# Nanobody substitutions against HapK

The target is the REDY-like protein HapK from Pseudonocardia.

Target sequence: MTYRVFFLNKLRPGVDPADYEAWIRRSDYPIVRSSPGIVSYDVTRIEGTLDEEGTPSVNYLEVIEVTDIDAYRATAKTPEFVKLLAEWGTYVELDEALHGGVIE

Starting nanobody (numbered sequentially, not by an antibody scheme): EVQLLESGGGEVQPGGSLRLSCAASGFSLEDSIDSWYRQAPGKQREWVSVIHDEASTEYAESVKGRFTISRDNAKNTLYLQMSSLRAEDTAVYYCARINLFESSERLMSWGQGTLVTVKP

The two are predicted to dock like this:
Amino acid sequence: MTYRVFFLNKLRPGVDPADYEAWIRRSDYPIVRSSPGIVSYDVTRIEGTLDEEGTPSVNYLEVIEVTDIDAYRATAKTPEFVKLLAEWGTYVELDEALHGGVIE
Amino acid sequence: EVQLLESGGGEVQPGGSLRLSCAASGFSLEDSIDSWYRQAPGKQREWVSVIHDEASTEYAESVKGRFTISRDNAKNTLYLQMSSLRAEDTAVYYCARINLFESSERLMSWGQGTLVTVKP
């Protein structure tokens, strides 16, 4: 079963997007993508709404494909992953975290 | 309701020490990942230290060897022992809970902060 975890994030006030994106490439991607139970991980910069009429409510979408939710939770407790998440908290505020199975 | 309340901030001379406390309610610190952050005026918030549910600890390089994170599970309180304080340590200090084990919207919970001022 294909299973995903989603993070909808707002950039914290005063954070330069370039600094956050550099950290994603330098630290976030290498650690998350190599963690047990993680199949794939991508972060998308939200550039606008499709109707171009409003301001997006979030700035970034993270999509993590996992082997199962329990494997994700076990990996998220590892010291290296936890340190990564503590650093992540300096860049973004979480709007919502969701998980679910893909309808195939 | 999850609440975090920091205390113990104040003015201190360079080289001095302070101990910050973070009283938690609405959850058990023992079952969570707990951290300290700080934010200097006009600067972005930075991570300081984290303590895992199995009590291992990690520190930012700028504070390693000078700061010690700990928690008292019986009192549900997180601590940051700060020593050899420098002017660059002046900031509002926040405790935070990182909740990776719930699907709820409260992945990060923050306290209101306590100000530490290291005099020049």

All structures and binding outcomes here are predicted rather than measured.

## 1. F101V

F101V, in the binder's CDR3, is predicted to be tolerated. Valine keeps the backbone hydrogen bond to target Arg73 but gives up the ring's contact with target Lys77, which appears dispensable in this setting. The starting design remains the running best.

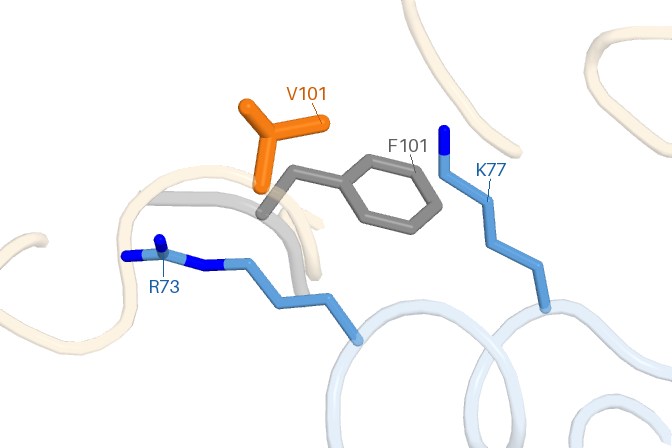
F101V beside target Arg73 and Lys77, with the old side chain gray, the new one orange and target residues blue. Throughout, dashed lines are the polar contacts of just the one model drawn; only those that persist from model to model count as bonds in the text.

## 2. E54G

E54G, in CDR2, comes out level in the prediction. Binder Glu54 only grazes target Pro79, and glycine makes no lasting contact, so there seems to be little packing to lose. The substitution is not kept.

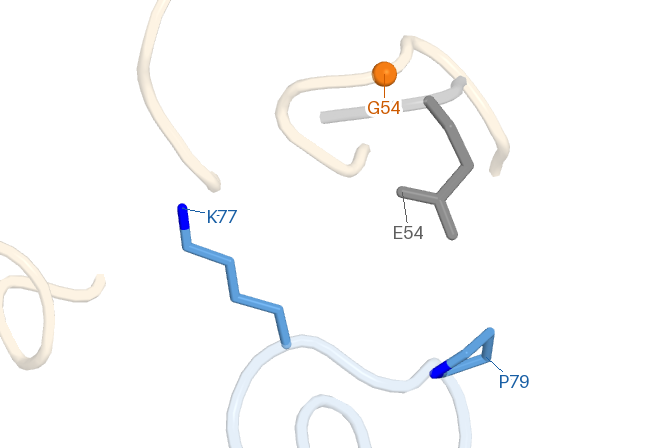
E54G with target Lys77 and Pro79.

## 3. H52I

The prediction is about even for H52I, also in CDR2. Isoleucine lies against target Pro79 and Val82, as histidine does. Binder Asp53 loses its salt bridge to target Lys77 and binder Leu107 leaves target Phe7, without evident net cost. The running best is unchanged.

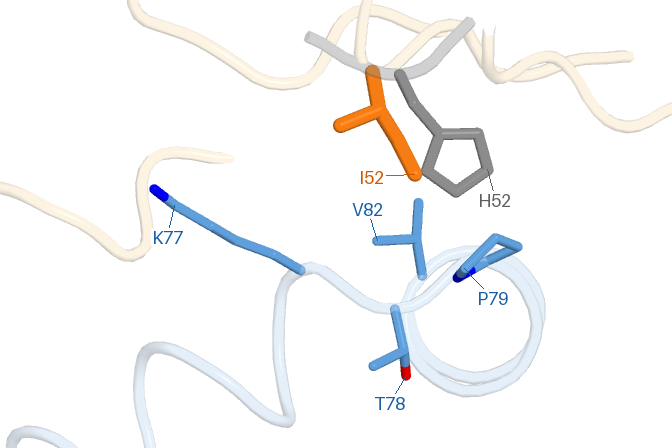
H52I with target Lys77, Thr78, Pro79 and Val82.

## 4. I33A

Shortening a CDR1 side chain with I33A is predicted to be tolerated. Alanine scarcely reaches target Val82, where isoleucine rests, and binder Val50 also loses that residue. A new hydrogen bond from binder Gln44 to the backbone of target Thr90 may compensate. Ile33 stays in the running best.

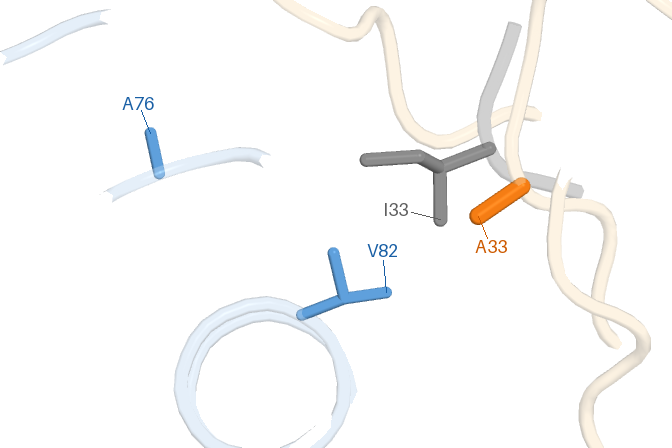
I33A with target Ala76 and Val82.

## 5. L107F

L107F, in CDR3, comes out far ahead in the prediction and becomes the running best. Phenylalanine retains leucine's contacts with target Phe7, Trp88 and Leu94 and also reaches Ala97. The larger ring probably fills this hydrophobic patch between helix and strands more completely. Elsewhere, binder Leu100 gains a backbone hydrogen bond to target Arg73, while the salt bridge from binder Asp53 to target Lys77 disappears.

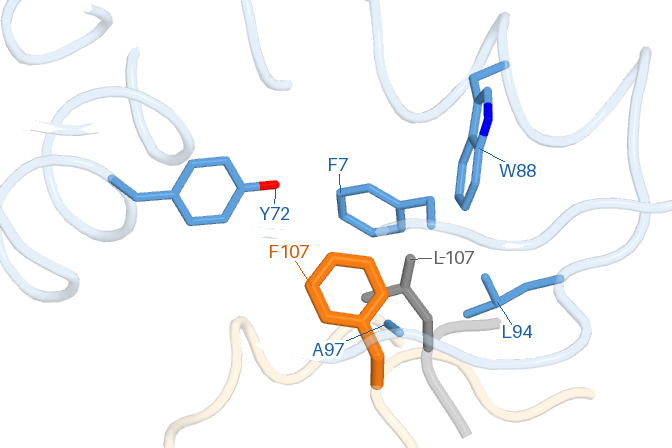
L107F among target Phe7, Tyr72, Trp88, Leu94 and Ala97.

## 6. E58F

Added to L107F, the CDR2 substitution E58F is predicted to be advantageous. Glutamate only brushes target Lys83, whereas phenylalanine settles against both Pro79 and Lys83 on the target helix. A ring can cover proline and the hydrocarbon stem of lysine, and removing a poorly paired charge may also help. The running best now carries E58F+L107F.

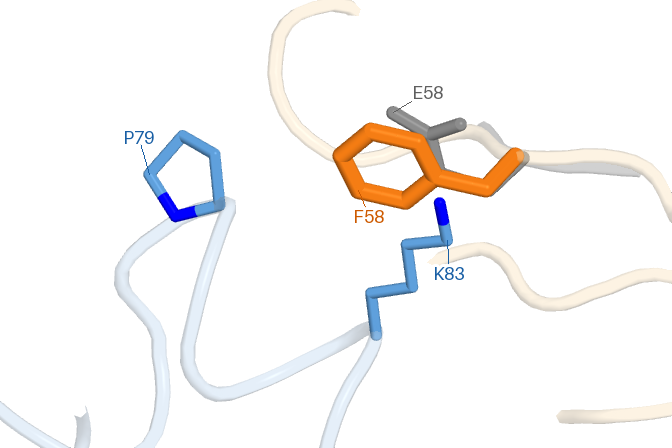
E58F with target Pro79 and Lys83.

## 7. I98L

I98L, in CDR3, falls far behind in the prediction and is dropped. Both isomers touch target Leu85, but binder Leu100 loses its backbone hydrogen bond to target Arg73, and binder Trp47 parts from target Thr90. Moving the side-chain branch may disturb how the loop sits.

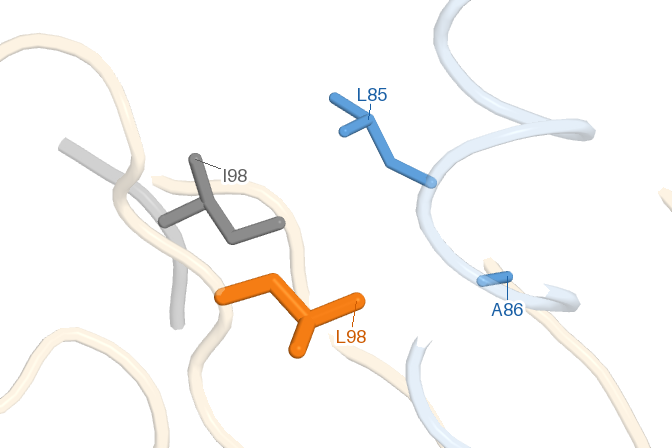
I98L with target Leu85 and Ala86.

## 8. E54D

E54D is predicted to be severely damaging and is not kept. Neither acid has a stable target contact, yet the binder shifts: its Tyr37 and Gln44 leave target Gly89 and Val15, while CDR2 and CDR3 gain hydrogen bonds. Local contacts do not explain the result, particularly as glycine is tolerated here in the starting design.

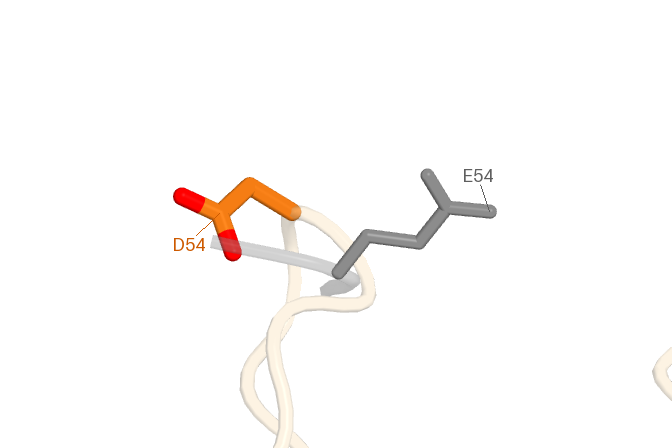
E54D with the old binder laid onto the new pose and no target residue near enough to draw.

## 9. H52L

H52L comes out behind the running best in the prediction. Leucine meets target Lys77 and Val82 just as histidine now does, so the contacts offer no clear cause. Histidine's flat, polar ring may suit this spot in the current design, and it stays.

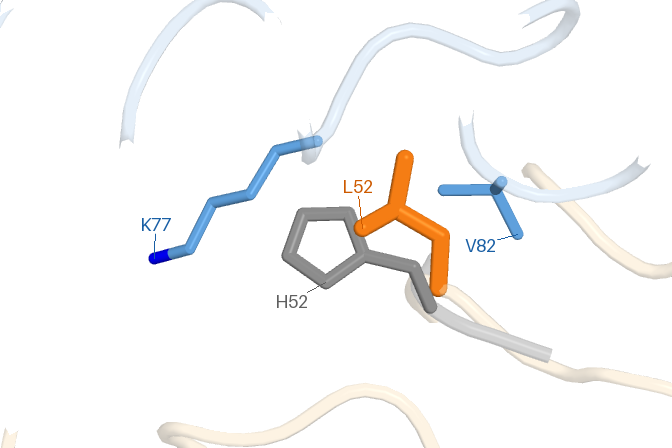
H52L with target Lys77 and Val82.

## 10. H52V

With H52V, the predicted damage is large, and histidine is again retained. The shorter valine reaches target Val82 but not Lys77, and binder Trp47, Val50 and Met108 lose contacts along the target helix. Reduced reach may contribute, although isoleucine's tolerance in the starting design suggests that the surrounding residues matter.

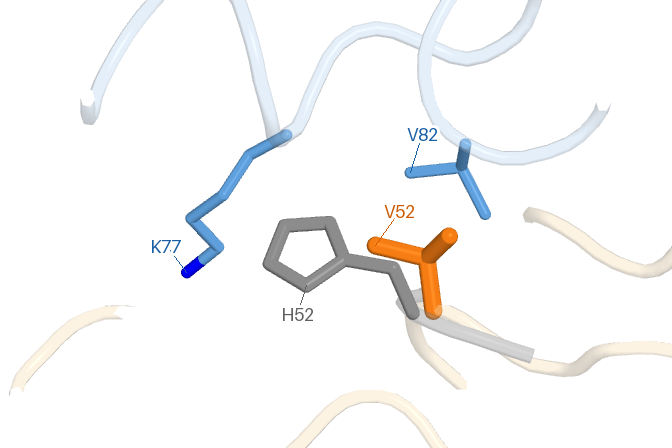
H52V with target Lys77 and Val82.

## 11. F58Q

F58Q is predicted to be tolerated, without displacing the running best. Glutamine trades the ring's packing against target Pro79 and Lys83 for a hydrogen bond to the Pro79 backbone. Since both neutral residues serve, the earlier gain over glutamate may owe more to losing the charge than to aromaticity.

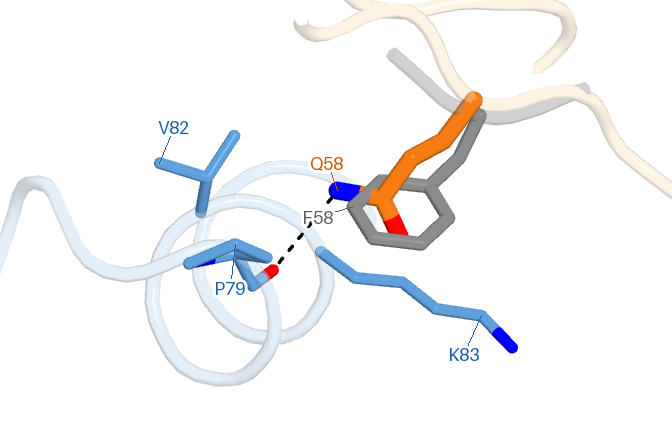
F58Q with target Pro79, Val82 and Lys83.

## 12. I33L

The prediction puts I33L far behind, so it is discarded. Leucine keeps target Val82 and adds Leu85, but the binder framework loses packing from Tyr37 and Trp47 to target Thr90 and from Arg45 to target Arg12. With alanine tolerated earlier, leucine's shape may be unsettling the neighbouring interface.

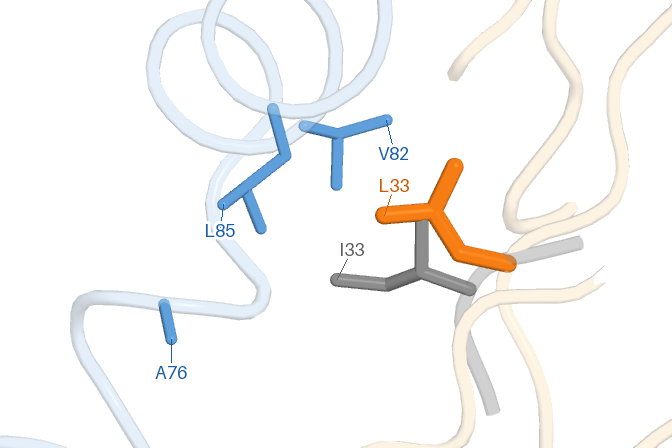
I33L with target Ala76, Val82 and Leu85.

## 13. L100Y

L100Y, in CDR3, is predicted to be strongly damaging. Tyrosine hydrogen-bonds to target Tyr72 and reaches Leu85, but forfeits leucine's backbone hydrogen bond to target Arg73 and its contact with Lys77. Binder Phe107 also loses target Ala97, suggesting that the added bulk displaces the loop. Leucine stays.

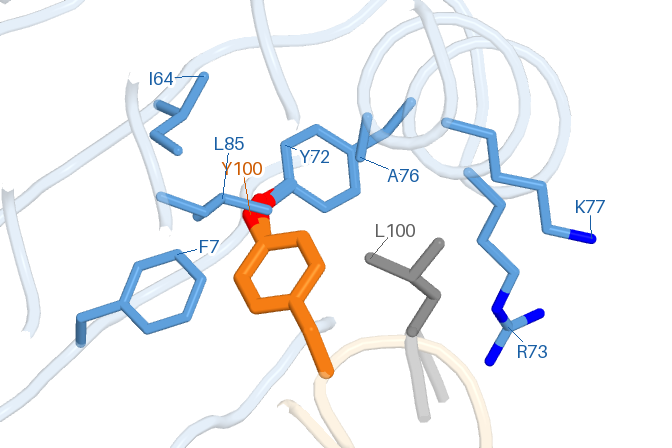
L100Y among target Phe7, Ile64, Tyr72, Arg73, Ala76, Lys77 and Leu85.

## 14. D31Y

D31Y, in CDR1, leaves the prediction essentially unchanged and is not adopted. Aspartate forms a salt bridge with target Lys77, while tyrosine finds no steady partner. The bridge apparently contributes little, as is common for charge pairs that compete with water.

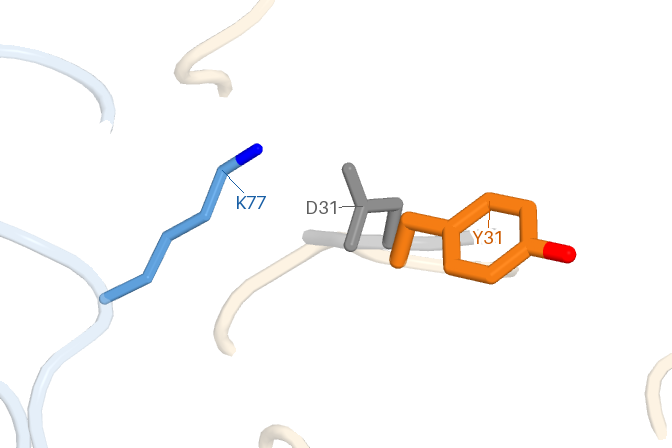
D31Y with target Lys77.

## 15. V50I

V50I, in CDR2, is predicted to be damaging and is set aside. Isoleucine touches target Val82 and Ala86 as valine does, but binder Trp47 loses target Thr90. The extra carbon may crowd an already close fit against the helix.

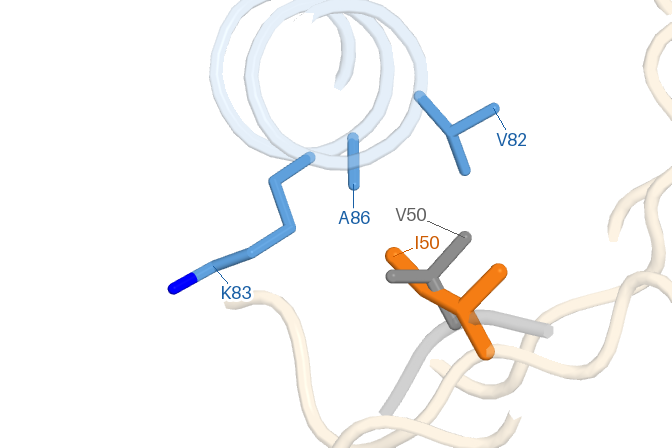
V50I with target Val82, Lys83 and Ala86.

## 16. F107D

F107D comes out far behind in the prediction. Aspartate still meets target Trp88 and Leu94 and hydrogen-bonds to the latter's backbone, but no longer reaches target Phe7 or Ala97. Placing a charge in this nonpolar patch probably costs more than the bond returns. The running best keeps phenylalanine.

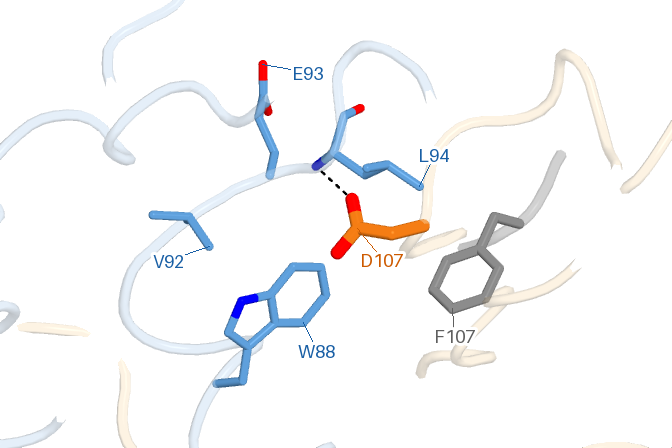
F107D with target Trp88, Val92, Glu93 and Leu94, the old binder laid onto the new pose.

## 17. V50T

In the prediction, V50T lands behind the running best and is not kept. Threonine resembles valine in size but only skims target Val82 and Ala86, and binder Trp47 loses target Glu87 and Thr90. A hydroxyl is likely a poor replacement for a methyl against these nonpolar side chains at Val82 and Ala86.

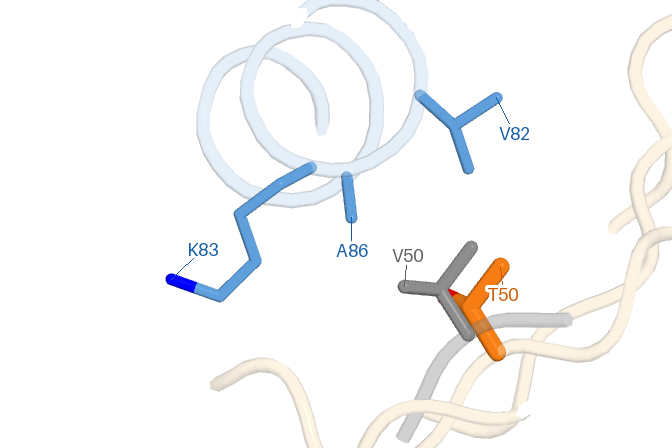
V50T with target Val82, Lys83 and Ala86.

## 18. V50Y

V50Y is predicted to be highly damaging, so valine remains. Tyrosine adds target Lys83 to its contacts with Val82 and Ala86, while binder Trp47 and Phe58 both lose that lysine and Phe58 also leaves target Pro79. The large ring appears to take space from its neighbours.

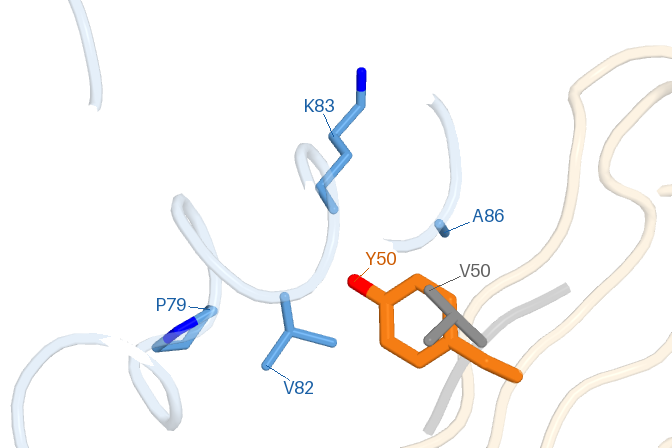
V50Y with target Pro79, Val82, Lys83 and Ala86.

## 19. F101Y

F101Y comes out ahead in the prediction and is carried forward. In the E58F+L107F design, binder Phe101 lies among target Val5, Ile69, Tyr72, Ala97 and His99, with a backbone hydrogen bond to Arg73. Tyrosine instead rests against target Arg73 and Lys77 and hydrogen-bonds to the lysine. Its hydroxyl plausibly favors this more polar location, where the ring can still pack.

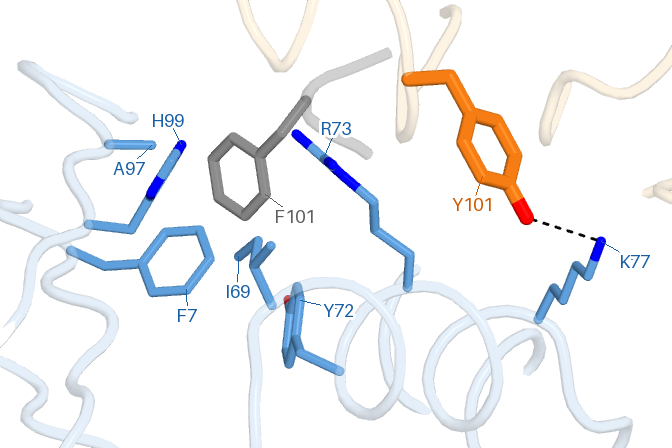
F101Y among target Phe7, Ile69, Tyr72, Arg73, Lys77, Ala97 and His99.

## Final design

The best design overall is E58F+F101Y+L107F, which comes out far ahead of the start and has a confidently modelled interface.

Final sequence: EVQLLESGGGEVQPGGSLRLSCAASGFSLEDSIDSWYRQAPGKQREWVSVIHDEASTFYAESVKGRFTISRDNAKNTLYLQMSSLRAEDTAVYYCARINLYESSERFMSWGQGTLVTVKP

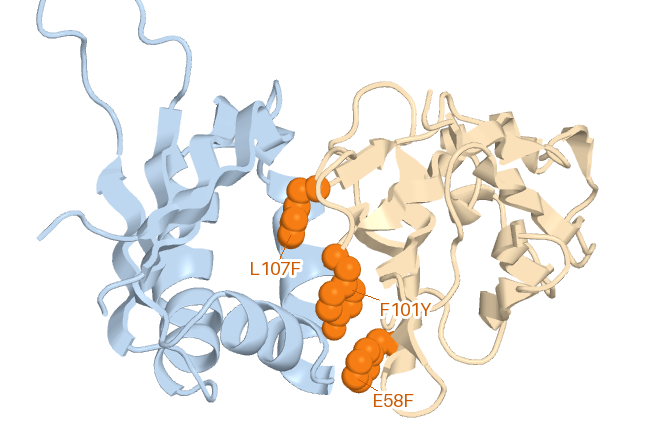
The final complex, with the target pale blue, the binder pale orange and side chains that differ from the start as orange spheres.

## What HapK wants from a binder

The predictions favor a large hydrophobic ring at binder position 107, against target Phe7, Trp88, Leu94 and Ala97. Nearby in CDR3, they favor Ile98 against target Leu85, Leu100 with its backbone bond to target Arg73, and Tyr101 pairing with target Lys77.

Along the target helix from Pro79 to Thr90, binder Tyr37 and Trp47 supply framework contacts, though neither is varied here. The preferred partners beside them are a small nonpolar valine at 50, histidine at 52, a neutral phenylalanine or glutamine at 58, and isoleucine at 33, where alanine is tolerated in the starting design.

The predictions disfavor aspartate at binder position 107, extra bulk or polarity at 50, and tyrosine at 100. They also warn against assuming that conservative substitutions are safe: I33L, E54D and I98L each carry a large predicted penalty, accompanied by contact losses elsewhere in the interface.